# Mutating an antibody Fv against a bacterial nucleotidyltransferase domain

The target is a bacterial polymerase beta nucleotidyltransferase domain-containing protein: MRPPISNEVVDQEIGKAVDFLSHWPGVRRIWLFGSAAKGRRLDWRSDLDFAVEGMSSNERYRAWSELDERMRIPIDLVLLETADPAVRAEVLRWGKLLYEA

The starting Fv, with VH and VL each numbered sequentially: VH: QVHLVQSGSELKKPGASVKVSCKASGYTFTNPYLKWVRQAPGQGLEWMGWIIRNTGESAYAQGFTGRFVFSLDTSVDTAFLEISSLKTEDTGIYYCATNVYELTFDSYPYSELKVVWGRGTLVTVSS VL: QSVLTQPPSASGTPGQSVNISCSGSSSLFEGELIYWYQQLPGTAPKLLIYRNDQRSSGVPDRFSGSKSDTSASLAISGLRSEDEADYYCATYDRSIDLDLFGGGTKLTVL

The predicted pose of the binder on its target:
Amino acid sequence: MRPPISNEVVDQEIGKAVDFLSHWPGVRRIWLFGSAAKGRRLDWRSDLDFAVEGMSSNERYRAWSELDERMRIPIDLVLLETADPAVRAEVLRWGKLLYEA
Amino acid sequence: QVHLVQSGSELKKPGASVKVSCKASGYTFTNPYLKWVRQAPGQGLEWMGWIIRNTGESAYAQGFTGRFVFSLDTSVDTAFLEISSLKTEDTGIYYCATNVYELTFDSYPYSELKVVWGRGTLVTVSS
Amino acid sequence: QSVLTQPPSASGTPGQSVNISCSGSSSLFEGELIYWYQQLPGTAPKLLIYRNDQRSSGVPDRFSGSKSDTSASLAISGLRSEDEADYYCATYDRSIDLDLFGGGTKLTVL
Repeated sequence: MRPPISNEVVDQEIGKAVDFLSHWPGVRRIWLFGSAAKGRRLDWRSDLDFAVEGMSSNERYRAWSELDERMRIPIDLVLLETADPAVRAEVLRWGKLLYEA
Repeated sequence: QVHLVQSGSELKKPGASVKVSCKASGYTFTNPYLKWVRQAPGQGLEWMGWIIRNTGESAYAQGFTGRFVFSLDTSVDTAFLEISSLKTEDTGIYYCATNVYELTFDSYPYSELKVVWGRGTLVTVSS
Repeated sequence: QSVLTQPPSASGTPGQSVNISCSGSSSLFEGELIYWYQQLPGTAPKLLIYRNDQRSSGVPDRFSGSKSDTSASLAISGLRSEDEADYYCATYDRSIDLDLFGGGTKLTVL
């Protein structure tokens, strides 16, 4: 049985990610999507899935790497502008918008 | 709590310049964008553009790309709008505004948007 | 240039309902979020509705928002005299990386 991650830890980590990403040059919107956005209880194998709008595509790896260093939960970072249409549709339909510039 | 305090009314003649200030006060900012809005007498709101507090980068809407300049003095947490070569059609109220987010985890995951506005600065340009 | 279109005026009597429309091009509306602001005479605008249908803190539930493929609407039920104000829709135009306001609707409560 995998132990769940407390909601308090998840909330703290989401707040940390929003603060980091909102100060990255060009970022206009930040969504949470995937399991966390659907309200599912996370465990040690879960990722926090973030999508952003406005970040230059050549900065995604660096932003992802720097954020991941600060996080207690593994993260995935998607640029909405270059995402597969299916991923974009998921983010826009089921994602939770956490930040708008 | 974030507050935006704007400078007082200005009465100017055509051809002069004006510099409107917008001082941020209160505790903790999370959104680096500061936005400027114009409202001419009896008219609607016009979005002028934005400046990013942590980089100084700005963007201006069409119609505001010439005589209008956004700037910052980060030492006193103050943004400025400068309008040069004033025309009578520049008469209006000028607002600064910023979005403020509170992450709410009651309905996980969710955030609330608040928009903080300055009171506005009346600029009157009259010969 | 993208445009948000609102009727210039609307009216109603206390207790009735009124809808204020906001329309724009499909490219502007597709995948975008609509916001509504109230501006009482002589004051700064105040956010009423964000993300199409979410009420800002302190806004009564008689204010509601909706969005379709081609338009957005602000509904005010149980109209009161203090609702007499100008109402603006707004959105982000990602093609120019700037916000837009609609032209505004003056609501008169008779």

All structures and outcomes here are computed predictions, and none comes from an assay.

## Mutant 1

Q: VH Ser111, in CDR-H3, lies against target Leu98 and hydrogen-bonds to its backbone. Does Ser111→Glu give stronger predicted binding than the starting design, our first parent?

A: No, predicted binding weakens sharply. The mutant has no reliable docking position. A longer, charged side chain probably fits poorly so close to a leucine and its backbone.

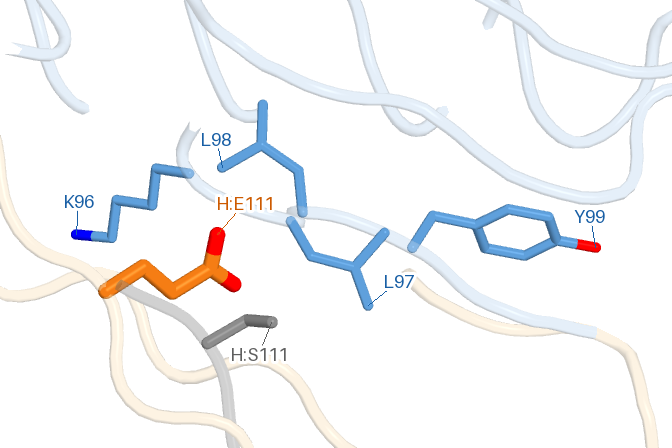
VH Ser111→Glu near target Lys96 to Tyr99, with the old side chain gray, the new one orange and target residues blue. Here and below, any dashes link polar atoms that lie close in one sampled model; the description keeps to bonds found in a majority of the models.

## Mutant 2

Q: VH Phe105, in CDR-H3, rests on Asp11 and Ile14 of a target helix. Which direction does predicted binding move with Phe105→Asn?

A: Steeply downward, and the placement of the Fv becomes uncertain. A small polar amide likely cannot replace the ring's hydrophobic cover over target Ile14.

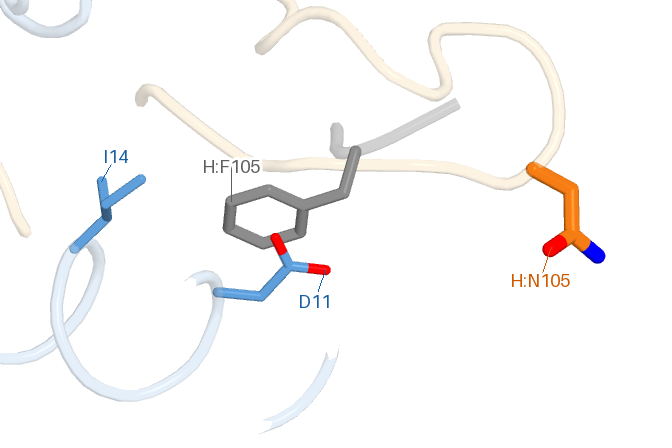
VH Phe105→Asn overlaid on the parent's pose, with target Asp11 and Ile14.

## Mutant 3

Q: VH Ile52, in CDR-H2, has no consistent contact with the target. Is the Ile52→Lys mutant predicted to be a stronger binder?

A: Yes, stronger, and it becomes the parent. Lys52 only grazes the target's Trp24–Pro25–Gly26 loop, while VH Asn54 gains packing on target His23 and VL Leu33 on target Arg29. Lysine may suit the loop's backbone carbonyls, but such light contact leaves the cause uncertain.

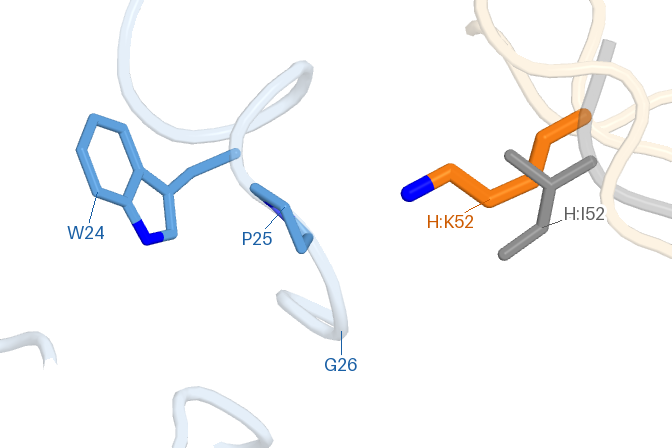
VH Ile52→Lys beside target Trp24, Pro25 and Gly26.

## Mutant 4

Q: VH Asn31, in CDR-H1, hydrogen-bonds to target Tyr99 and packs against both it and Ala101. Does Asn31→Phe strengthen predicted binding over the new parent?

A: No, it falls a long way. Phe31 finds no lasting contact, and VH Pro32 trades target His23 for Tyr99. VH Lys52 gains a hydrogen bond to the target's Trp24 backbone, but this apparently cannot make up for losing a compact, well-placed amide.

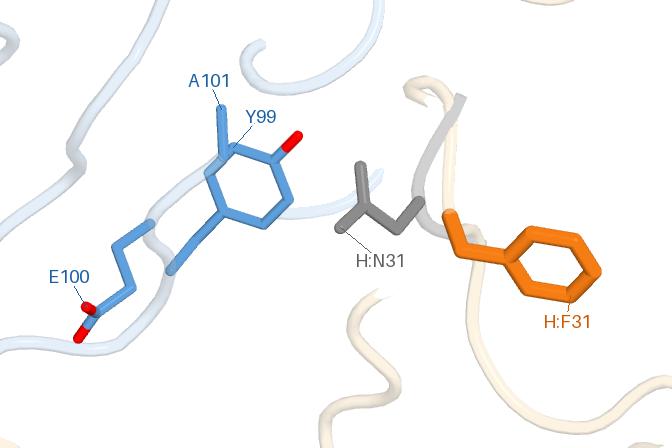
VH Asn31→Phe with target Tyr99, Glu100 and Ala101.

## Mutant 5

Q: VH Tyr108, in CDR-H3, has no regular partner on the target. Which way does predicted binding move with Tyr108→Phe?

A: Nowhere; it stays about flat, and the parent stands. Phe108 has no partner either, so the missing hydroxyl presumably contributed little.

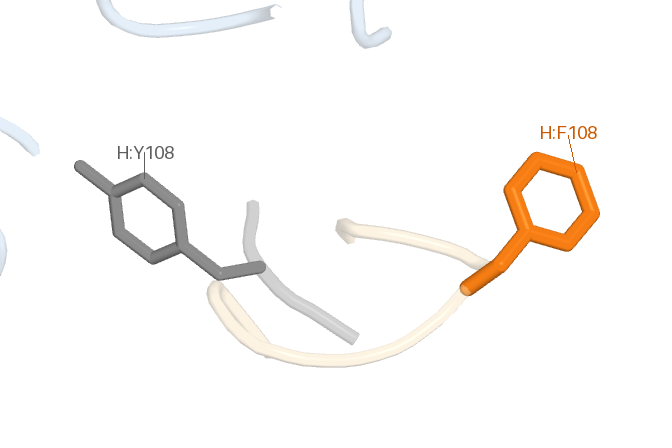
VH Tyr108→Phe, with the parent overlaid on the new pose and no target residue near enough to draw.

## Mutant 6

Q: VL Tyr92, in CDR-L3, packs against target Arg28. Is the Tyr92→Phe mutant a stronger predicted binder?

A: No, it is expected to bind about as well. Phe92 keeps the contact, suggesting that the ring matters more than the hydroxyl. Other contacts reshuffle with no net effect: for example, VH Ser111 releases target Leu98, and VH Tyr101 settles against it.

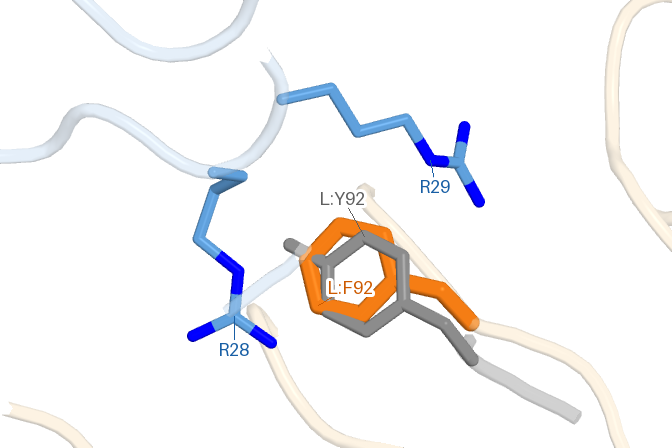
VL Tyr92→Phe beside target Arg28 and Arg29.

## Mutant 7

Q: VH Tyr108 still has no steady hold on the target. Does the larger ring of Tyr108→Trp bring stronger predicted binding?

A: No; it roughly matches the parent's. Trp108 also forms no persistent contact, so the extra aromatic surface seems to be accommodated without being used.

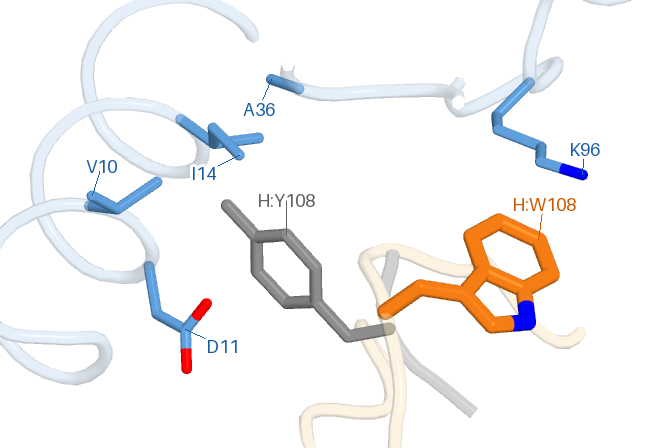
VH Tyr108→Trp with target Val10, Asp11, Ile14, Ala36 and Lys96.

## Mutant 8

Q: VH Thr30, in CDR-H1, hydrogen-bonds through its backbone to target His23. Where does Thr30→Arg take predicted binding?

A: It stays roughly level. Arg30 merely brushes target His23 and forms no salt bridge. The original bond comes from the main chain, which may be why this side chain matters little.

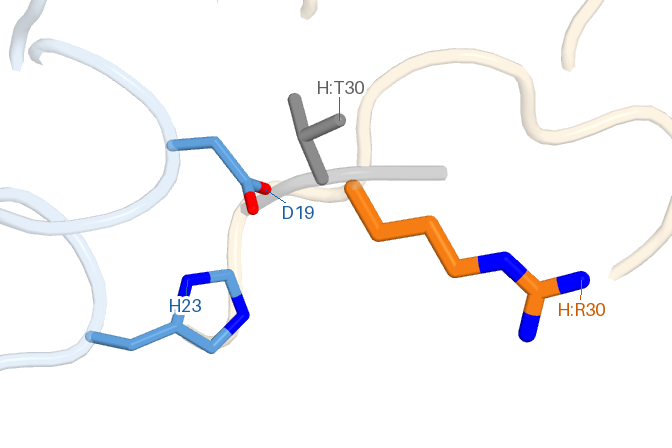
VH Thr30→Arg near target Asp19 and His23.

## Mutant 9

Q: VH Tyr101, in CDR-H3, leans on target Tyr99. Is the Tyr101→Lys mutant predicted to bind more strongly?

A: No, it is a weaker binder in the prediction. Lys101 only skims target Leu98 and Tyr99. VH Asn31 gains a hydrogen bond to the target's Glu100 backbone, but VH Leu103 comes off target Leu98. A long, flexible, charged side chain probably sits poorly along this strand.

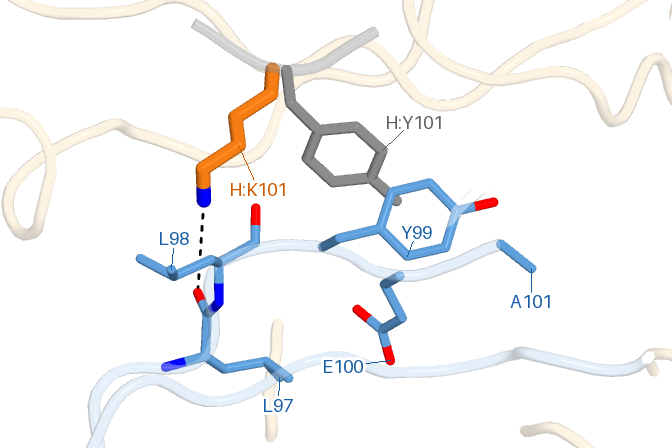
VH Tyr101→Lys alongside target Leu97 to Ala101.

## Mutant 10

Q: VH Asn31 holds target Tyr99 by a hydrogen bond and packs on Tyr99 and Ala101. Does Asn31→Arg improve predicted binding?

A: No, it weakens greatly. Arg31 hardly reaches target Tyr99. Despite new contacts from VH Thr30 and Lys52, VH Pro32 leaves target His23 and VL Leu33 leaves target Arg29. Arginine can donate hydrogen bonds yet fares as badly as phenylalanine, so asparagine's size and geometry likely matter as well as its polarity.

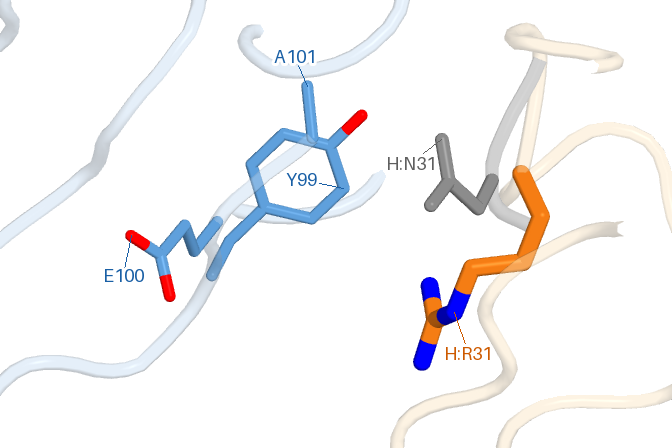
VH Asn31→Arg with target Tyr99, Glu100 and Ala101.

## Mutant 11

Q: VH Asp106, in CDR-H3, makes no stable contact with the target. Which direction does predicted binding move with Asp106→Ile?

A: Neither way to any real degree. Ile106 forms a hydrogen bond to target Asn7 through its own backbone, while VH Tyr101 again replaces VH Ser111 on target Leu98. Neither the acidic nor the hydrophobic side chain finds a partner, which may explain the indifference.

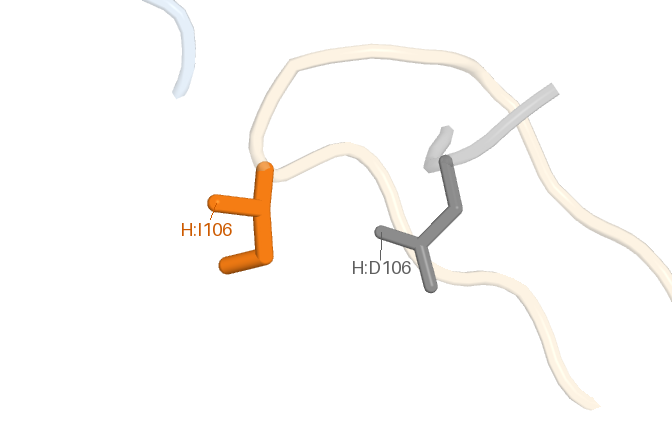
VH Asp106→Ile, with the parent overlaid on the new pose and no target residue within drawing range.

## Mutant 12

Q: The ring of VL Tyr92 lies against target Arg28. Is the Tyr92→Arg mutant a stronger predicted binder?

A: No, a far weaker one. Arg92 forms a salt bridge with target Glu53, but gives up the Arg28 packing and brings its positive charge close to target Arg29. VH Leu103 also loses target Leu98. Since phenylalanine is tolerated, the cost probably comes from replacing a neutral ring with a cation beside these arginines.

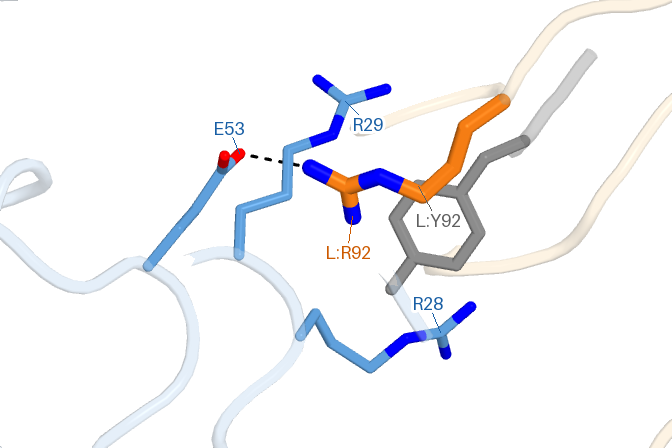
VL Tyr92→Arg among target Arg28, Arg29 and Glu53.

## Mutant 13

Q: VH Tyr101 packs on target Tyr99. Does Tyr101→Asn bring about stronger predicted binding than the parent's?

A: Yes, and this mutant, which retains VH Lys52, becomes the parent. Asn101 packs on target Tyr99 and Glu100 and hydrogen-bonds to the Glu100 backbone. VH Asn31 now bonds to that backbone too, and the VH Thr30 backbone bonds to target Ser22. A short, neutral amide seems to fit the strand better than either tyrosine or lysine.

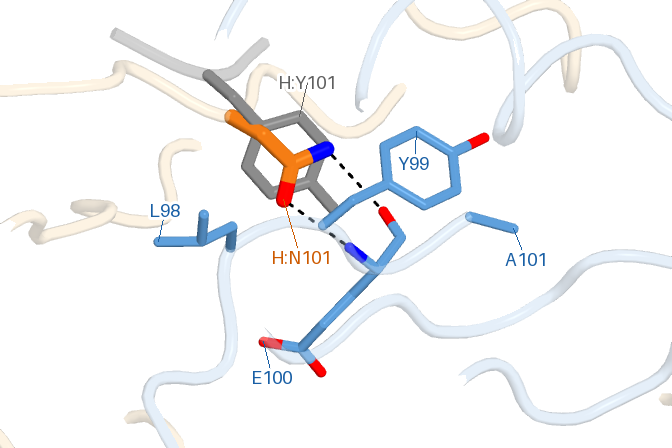
VH Tyr101→Asn alongside target Leu98 to Ala101.

## Mutant 14

Q: VH Lys35, in CDR-H1, hydrogen-bonds to the backbone of target Ala101 and sits near the like charge of target Arg28. Which way does predicted binding go with Lys35→Ile?

A: Far downward, with no dependable bound arrangement. Ala101 ends the target chain as modelled, so the lysine may be pairing with its terminal carboxylate. Isoleucine cannot do that, and the loss likely outweighs any relief from repulsion.

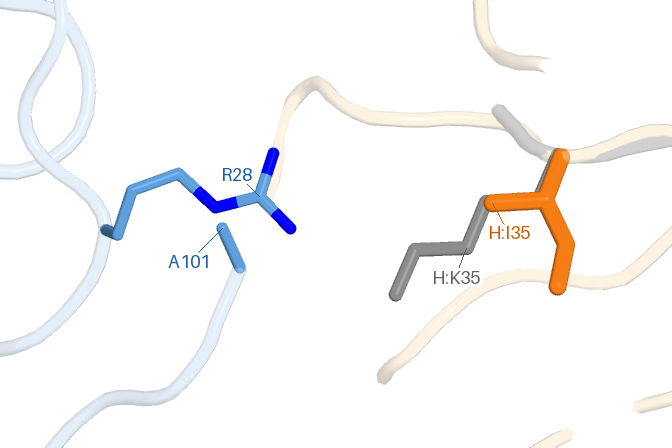
VH Lys35→Ile overlaid on the parent's pose, with target Arg28 and Ala101.

## Mutant 15

Q: In this parent, VH Asn31 hydrogen-bonds to target Tyr99 and the Glu100 backbone, and packs on Tyr99 and Ala101. Is the Asn31→Phe mutant a stronger predicted binder in this background?

A: No, it is plainly weaker, though the drop is smaller than before. Phe31 again stays out of steady contact, VH Pro32 shifts from target His23 to Tyr99, and VH Thr30 loses target Ser22. The amide appears important in both backgrounds.

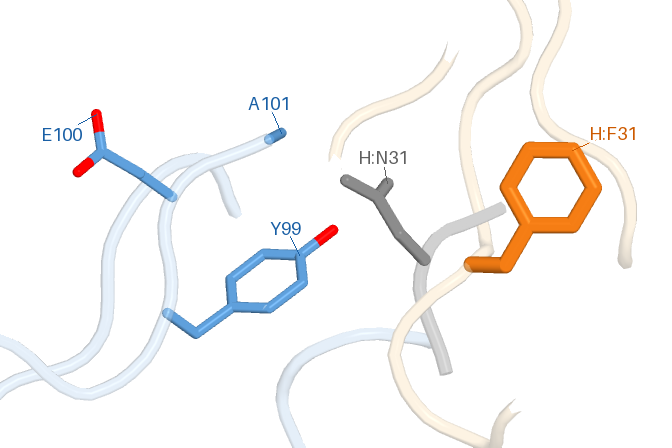
VH Asn31→Phe in the Asn101 background, with target Tyr99, Glu100 and Ala101.

## Mutant 16

Q: VL Arg94, in CDR-L3, forms a salt bridge with target Glu53 while lying near target Arg29. Does Arg94→Lys strengthen predicted binding?

A: No; it is about the same as the parent's. Lys94 keeps the salt bridge and exchanges one like-charged neighbor for another, target Arg88. Either cation seems adequate.

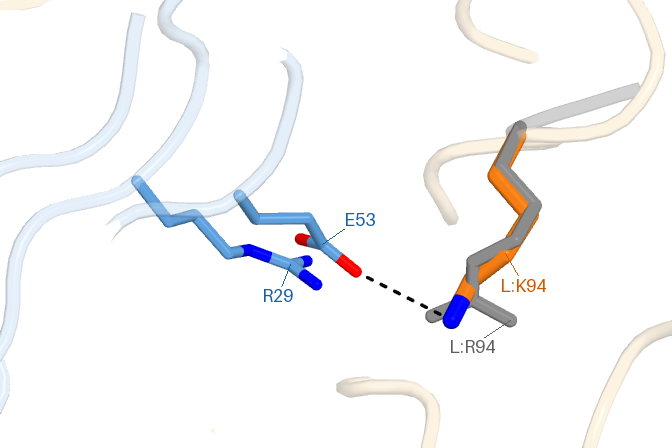
VL Arg94→Lys near target Arg29 and Glu53.

## Mutant 17

Q: In the current parent, VH Tyr108 packs against target Lys96. Which direction does predicted binding move with Tyr108→Phe here?

A: It stays essentially flat. Phe108 rests on target Lys96 as the tyrosine does, suggesting that this contact does not need the hydroxyl.

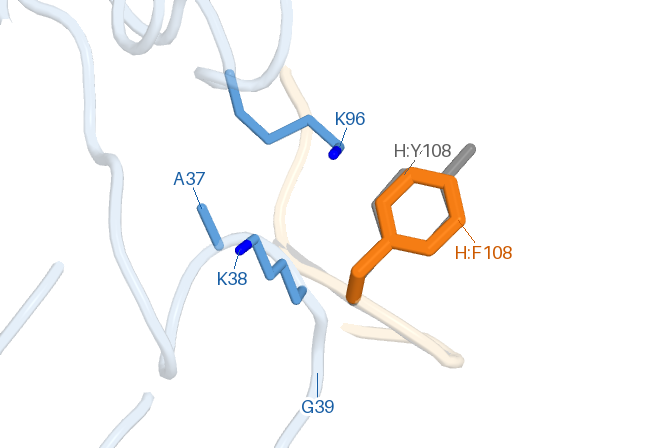
VH Tyr108→Phe with target Ala37, Lys38, Gly39 and Lys96.

## The resulting design

The best design is mutant 13, which carries VH Ile52→Lys and VH Tyr101→Asn. It is predicted to bind far better than the starting Fv, with a confidently modelled interface.

Its sequence: VH: QVHLVQSGSELKKPGASVKVSCKASGYTFTNPYLKWVRQAPGQGLEWMGWIKRNTGESAYAQGFTGRFVFSLDTSVDTAFLEISSLKTEDTGIYYCATNVNELTFDSYPYSELKVVWGRGTLVTVSS VL: QSVLTQPPSASGTPGQSVNISCSGSSSLFEGELIYWYQQLPGTAPKLLIYRNDQRSSGVPDRFSGSKSDTSASLAISGLRSEDEADYYCATYDRSIDLDLFGGGTKLTVL

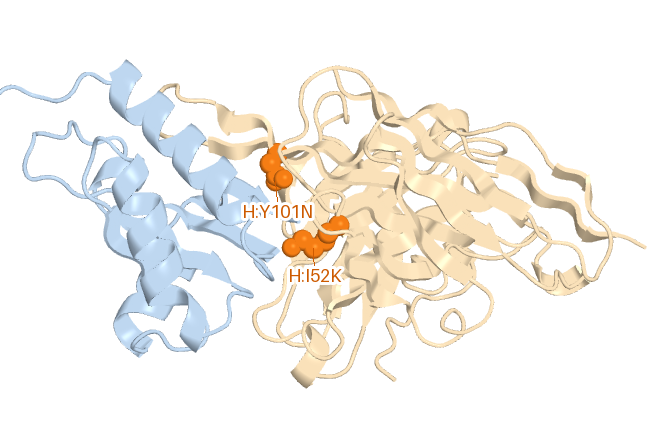
The final complex, with the target pale blue, the Fv pale orange and the mutated side chains as orange spheres.

## What this target wants from a binder

The predictions favor precise polar contacts along the target's last residues, Leu98 to Ala101. That means short amides at VH 31 and 101, lysine at VH 35 and a small residue at VH 111. VH Asn99, VL Tyr35 and VL Arg51 also engage Glu100, though they are untested.

The target's hydrophobic patch is covered by CDR-H3, with Phe105 on target Ile14, supported by the untested VH Leu103 and Pro109. Around target Arg28, Arg29 and Glu53, the predictions favor an aromatic ring at VL 92 and accept either arginine or lysine at VL 94. VL Glu32 and Asp97, also untested, pair with the two arginines. Lysine is preferred to isoleucine at VH 52 for unclear reasons, while VH 30, 106 and 108 tolerate the mutations tried.

The predictions argue against bulky residues at VH 31, long charged ones at VH 101 or 111, a small polar one at VH 105 and a hydrophobic replacement for VH Lys35. They also disfavor a cation at VL 92, even one that gains a salt bridge.